# Substitutions in a Minibinder against Mycothiol Acetyltransferase

The target is mycothiol acetyltransferase from Marinomonas spartinae: MVVEHDEKTLLIRLARLNEAISLADCAHLSYKKYVEQLGQRPAPMLEDYIQIIQQHQVWVAEYHHRVVGFAVLKQTEEGYLLDNLAIHPDYQGLGVGGALLRHAEEQARQLGYSSIYLYTHERMLENQALYSRKGYREYERRQEAGYSRVFMRKTL

The starting design is a minibinder of 64 residues: MSIVESKVYNDDERTFYAFLDKDTGEGWVFVADNNLDDDDDDDIKLLPKDDPDAIEVLEYFKKQ

Predicted structure:
Amino acid sequence: MVVEHDEKTLLIRLARLNEAISLADCAHLSYKKYVEQLGQRPAPMLEDYIQIIQQHQVWVAEYHHRVVGFAVLKQTEEGYLLDNLAIHPDYQGLGVGGALLRHAEEQARQLGYSSIYLYTHERMLENQALYSRKGYREYERRQEAGYSRVFMRKTL
Amino acid sequence: MSIVESKVYNDDERTFYAFLDKDTGEGWVFVADNNLDDDDDDDIKLLPKDDPDAIEVLEYFKKQ
């Protein structure tokens, strides 16, 4: 009999409620490297992912039938927010982050937004450089919820 | 910490993202290849503090 072939395509789809534990695990693995830099756990490690899936658009990246990353998108009073973008560290280099980010930007366009915004901690310099490379520019800094945040925006 | 927004410096092959702490004078420089493979998530790298490119980019940044 022919052995089942591996699926090589990255699939972007809405998260299922029964994936909340998988998203929490992915966030923990993705953000734990920042705990020493910040002296505290980044907010995505503390979130209730059942509630997040129920209340917001959560897009997962599926590769070989596994959740390998996700993005949380929120419509807020300030605009369209990319609240969280997490990639499983064992699946880096596969274009997961880029695919999720491009998808988020397309969702914002489809909803009629002229920009998409995000924030990252002021000490997460690699993230700031990454988003700058993707066309995001810093527009504000705030002290919120116990975090020092850099707000960045991309015109779509 | 008083890290300012990054400045972008590029040559034909690479783009540099520089950060400077105004209180201490400490700086960080990340580099990415200008190669247009648009799906490479992790092609950005922190340069060592003594890297000649990092030193040059930070000095250019400080002159602005």

The site on the target includes a helical face formed by Leu125, Glu126, Gln128, Ala129, Ser132 and Arg133. Against it, the binder's second and third strands present Tyr17, Phe19, Trp28, Phe30 and Ala32. An aspartate-rich binder loop reaches the target's Arg102 and its glycine-rich segment from Gly95 to Gly98, while the binder's N-terminus lies by target Arg123 and Arg141.

All structures and binding changes described here are computed by a model that evaluates predicted interfaces; none is measured. Each mutant is made from the running best, initially the starting design, and replaces it only by ranking better.

## The sheet and its surroundings

The F30I mutant ranks far worse than the starting design. Phe30, on the binder's third strand, rests against target Leu125, Glu126 and Ala129, and isoleucine touches the same residues. The contacts alone therefore do not explain the loss. A plausible inference is that a flat aromatic ring covers this helical surface more fully than a smaller, β-branched side chain.

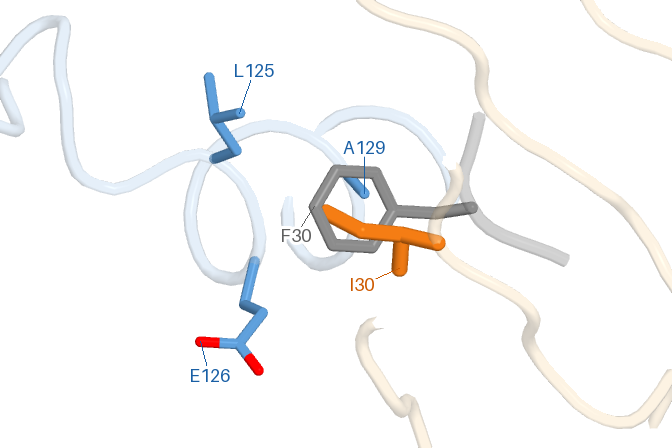
F30I is shown with the old side chain in gray, the new one in orange, and target Leu125, Glu126 and Ala129 in blue. The close-ups each come from a single predicted structure, whose polar contacts are dashed; only those that persist from model to model count as bonds in the text.

D42E leaves predicted binding about the same. Asp42, in the binder's acidic loop, only grazes target Gly93. Glutamate keeps the charge and reaches one methylene farther, brushing target Gln92 as well, but such glancing contact apparently adds little.

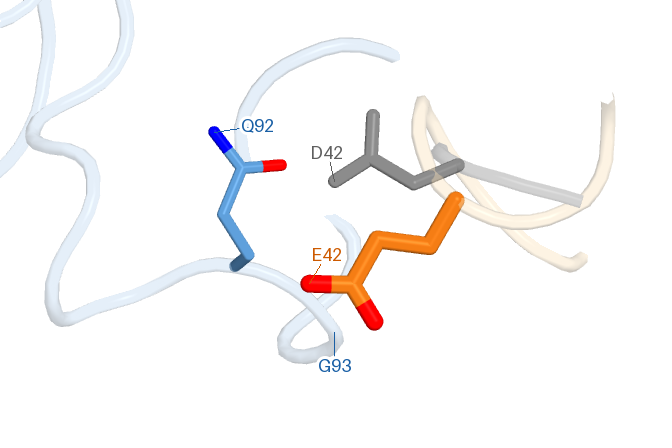
D42E is shown beside target Gln92 and Gly93.

The charge reversal E5R also makes no appreciable difference to the ranking. Glu5, on the binder's first strand, has no stable partner, whereas arginine forms a hydrogen bond to target Ser132 and a salt bridge with target Glu138. Elsewhere, binder Asp38 gains a backbone hydrogen bond to target Lys134, and binder Met1 loses contact with target Arg123. New polar contacts must repay the cost of displacing water, which may be why these bring no net gain.

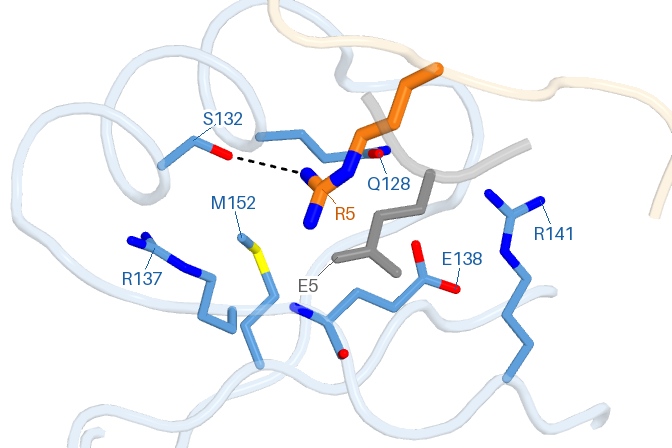
E5R is shown among target residues including Ser132, Glu138 and Arg141.

Y17M is predicted to weaken binding, so the starting design remains the running best. From the binder's second strand, both tyrosine and methionine lie against target Ala129, Ser132 and Arg133. In the mutant, binder Ile44 also meets target Arg133, while binder Met1 leaves target Arg123. Since position 17 keeps its partners, the difference may lie in shape: a rigid ring offers a broader surface than a flexible chain.

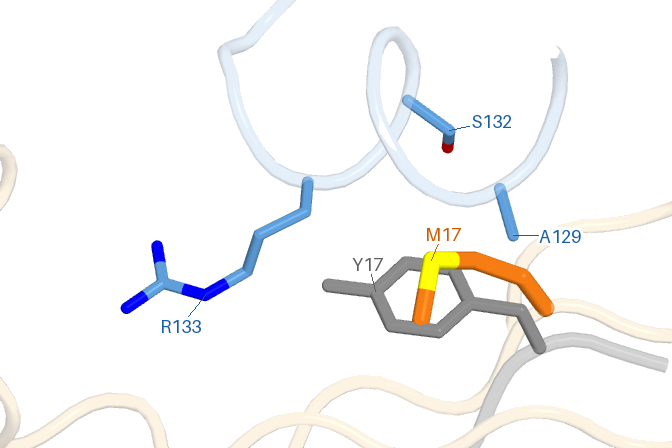
Y17M is shown with target Ala129, Ser132 and Arg133.

The M1Q mutant ranks better and becomes the running best, so Gln1 is carried forward. At the binder's N-terminus, methionine leans on target Arg123, while glutamine makes no lasting contact. A polar side chain may suit this chain end better, but the contacts do not explain the gain. The same Met1 contact disappears in E5R and Y17M, and neither ranks better.

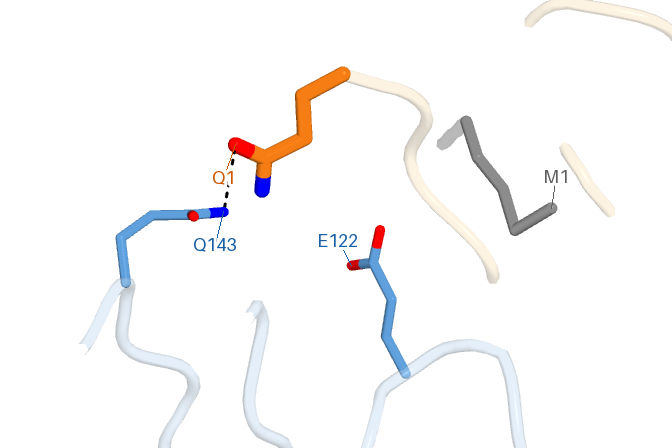
M1Q is shown with target Glu122 and Gln143, the old binder laid onto the new pose.

## The acidic loop and the helical face

With D43E, the design ranks level with the new running best. Binder Asp43 sits against target Arg133 and forms a salt bridge with it, whereas glutamate holds no consistent contact. That the bridge can go without a clear penalty suggests that it contributes little.

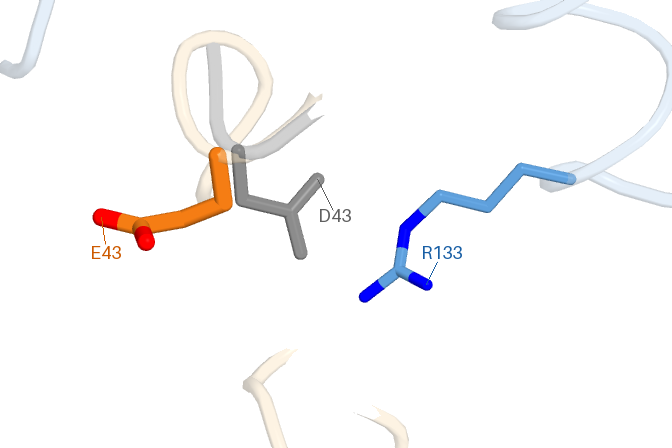
D43E is shown with target Arg133.

F19A is predicted to weaken binding greatly. Phe19, on the binder's second strand, covers target Leu125, Gln128 and Ala129. With alanine there, the binder can no longer be placed reliably on the target, so its contacts cannot be described. Trimming the side chain to a methyl group probably removes a central piece of the nonpolar interface.

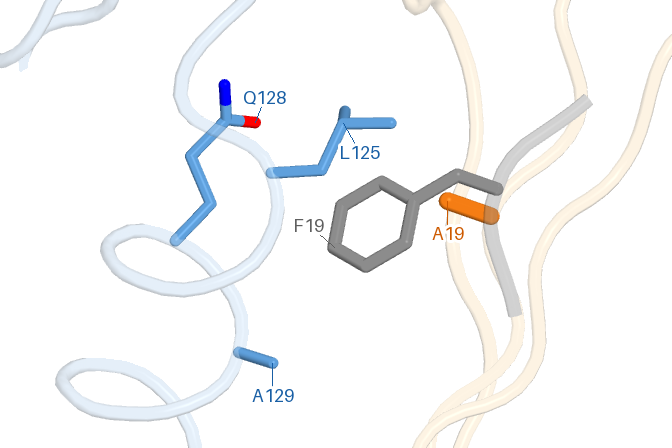
F19A is shown with target Leu125, Gln128 and Ala129.

The ranking is essentially unchanged by D39E. Binder Asp39 forms a salt bridge with target Arg102 in the starting design, but in the running best it merely skims target Gly95. The longer glutamate lies against Arg102, and binder Ser2 gains a hydrogen bond to target Glu122. These additions bring no evident benefit, and Asp39 stays.

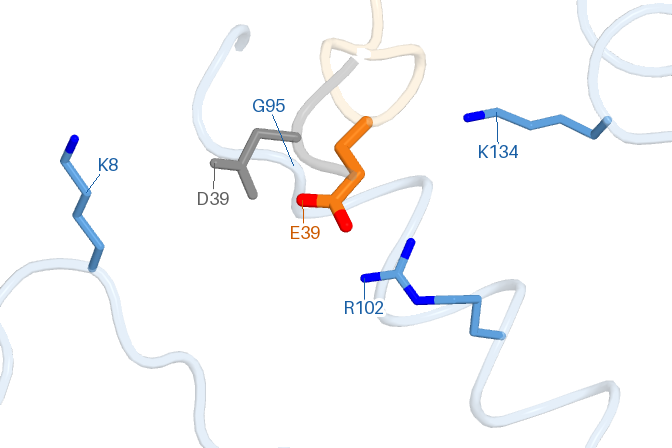
D39E is shown with target Lys8, Gly95, Arg102 and Lys134.

A32D ranks far worse. Ala32, on the binder's third strand, sits against target Arg133, and aspartate keeps that contact while adding a salt bridge. Meanwhile, binder Asp41 loses its hydrogen bonds to the backbone of target Val96 and Gly97, along with its packing against Gly97. One reading is that a larger, charged group crowds a snug position, and that partly burying it costs more than the salt bridge returns.

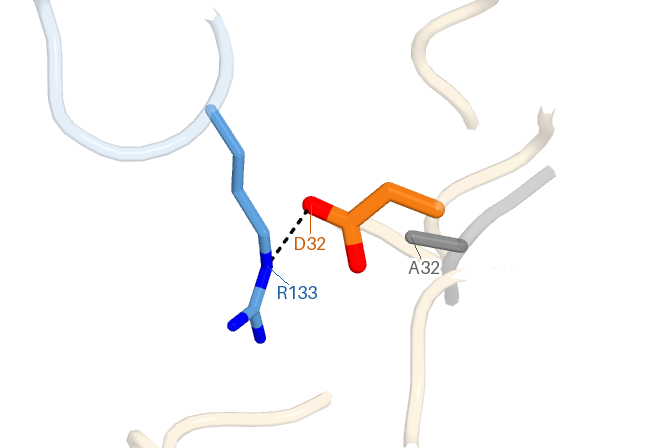
A32D is shown beside target Arg133.

The F19I mutant also ranks far worse than the running best. Binder Phe19 lies across target Leu125, Gln128 and Ala129, but isoleucine, like alanine, yields no dependable model of the complex. Because isoleucine is strongly hydrophobic, the two substitutions together suggest that nonpolar character is not enough here. The reach or flat shape of the ring seems to matter.

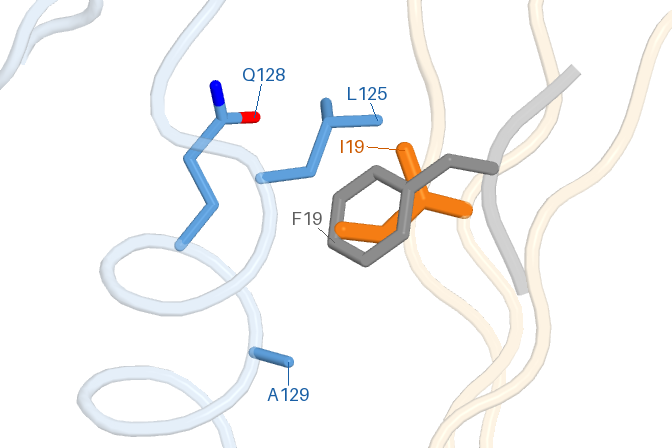
F19I is shown against target Leu125, Gln128 and Ala129.

W28L is predicted to weaken binding sharply. Trp28, on the binder's third strand, presses against target Leu125, which the smaller leucine scarcely reaches. Binder Asp41 also loses its packing against target Gly95 and its hydrogen bonds to the backbone of Val96 and Gly97. The broad indole ring probably supplies coverage that leucine cannot, and it may also support neighboring binder side chains.

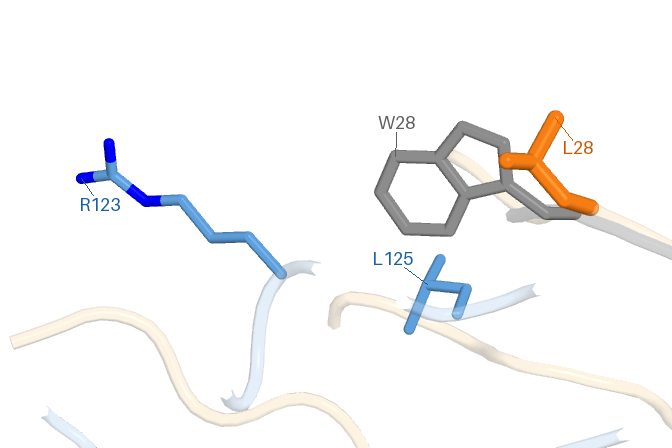
W28L is shown with target Arg123 and Leu125.

## The acidic loop and the first strand

D40H has little effect on predicted binding. Neither aspartate nor histidine at this binder loop position engages the target in a sustained way. The negative charge here thus appears dispensable, although replacing it gains nothing.

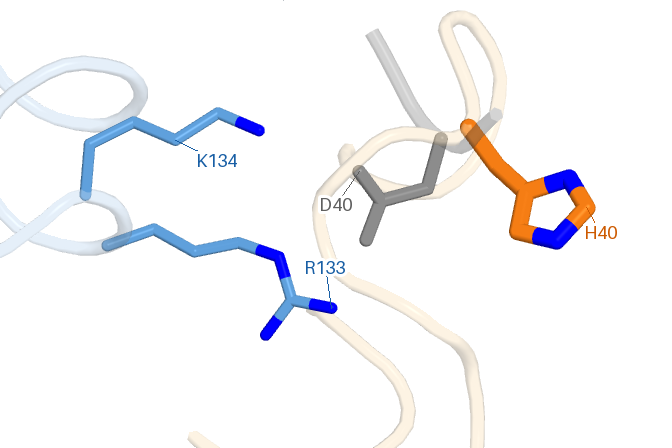
D40H is shown with target Arg133 and Lys134.

The D39Q mutant ranks about even with the running best. Binder Asp39 brushes target Gly95, while glutamine lightly touches target Gly98, Arg102 and Lys134. Binder Asp41 also gains a hydrogen bond to the backbone of target Gly95. With aspartate, glutamate and glutamine all faring alike, position 39 does not seem to depend on charge or exact length.

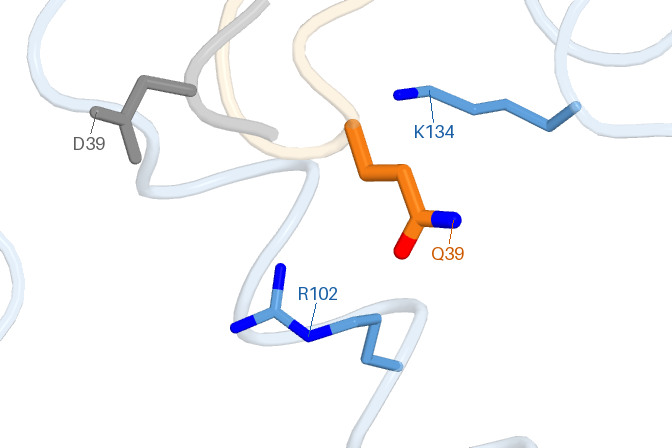
D39Q is shown with target Arg102 and Lys134, the old binder superimposed on the new pose.

D40T is likewise neutral in the ranking. Threonine, like the binder aspartate it replaces, finds no regular partner on the target. Binder Asp41, however, loses its packing against target Gly95 and its hydrogen bonds to the backbone of Val96 and Gly97. The same losses accompany W28L, and overlapping ones accompany A32D. Their low cost here suggests that those large penalties arise mainly at the substituted sheet positions.

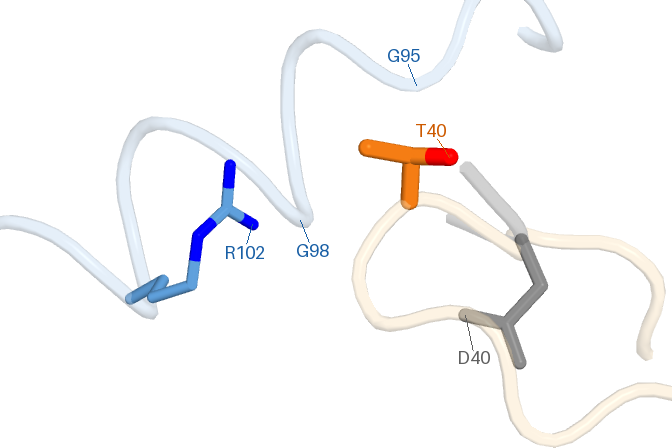
D40T is shown with target Gly95, Gly98 and Arg102, the old binder laid onto the new pose.

Predicted binding holds steady with N35E. Asn35 lies in the loop after the binder's third strand, and neither it nor glutamate settles against the target. The added charge apparently has nothing to pair with, and the running best still carries only M1Q.

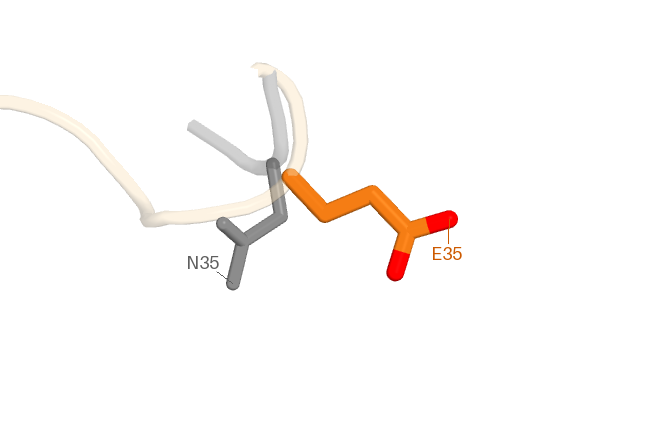
N35E is shown with no target residue close enough to be drawn.

V4I is predicted to strengthen binding and joins M1Q in the running best. Val4, on the binder's first strand, makes a backbone hydrogen bond to target Arg141. Isoleucine preserves that bond and also nestles against target Arg123 and Leu125. Its extra carbon probably extends the nonpolar patch that binder Phe19, Trp28 and Phe30 form around Leu125.

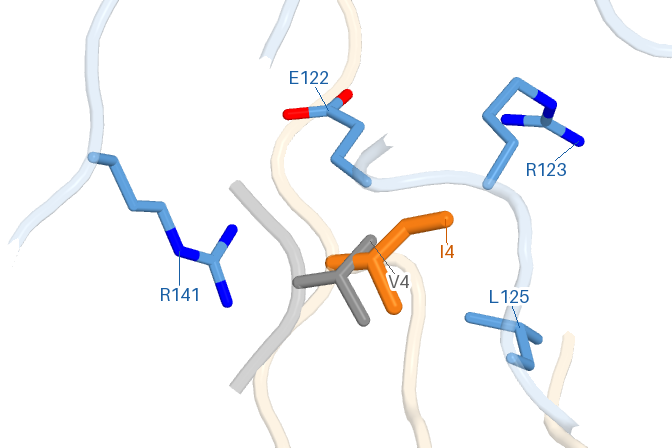
V4I is shown with target Glu122, Arg123, Leu125 and Arg141.

## The interface as a whole

The overall best design carries M1Q and V4I, ranks better than the start, and has a confidently predicted interface: QSIIESKVYNDDERTFYAFLDKDTGEGWVFVADNNLDDDDDDDIKLLPKDDPDAIEVLEYFKKQ

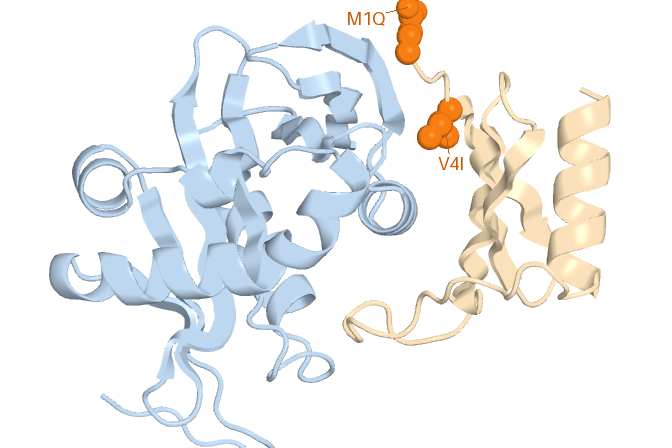
The final complex is shown with the target in pale blue, the binder in pale orange, and the side chains changed by M1Q and V4I as orange spheres.

The predictions favor a binder that lays broad aromatic side chains over the target helix from Leu125 to Arg133. Binder Phe19, Trp28 and Phe30 appear to carry the interface, with help from Tyr17, and every nonaromatic replacement tried at these positions ranks worse. Beside them, the predictions prefer small, uncharged alanine to aspartate at position 32, isoleucine to valine at position 4, and, for less evident reasons, glutamine to methionine at position 1.

The binder's acidic loop contributes modelled contacts with the target's glycine-rich segment, Arg102 and Arg133, yet the substitutions tried at positions 35, 39, 40, 42 and 43 change little. The predictions argue against trading the sheet's rings for smaller hydrophobic side chains, and against forcing a charged group into close packing beside target Arg133, even when it forms a salt bridge.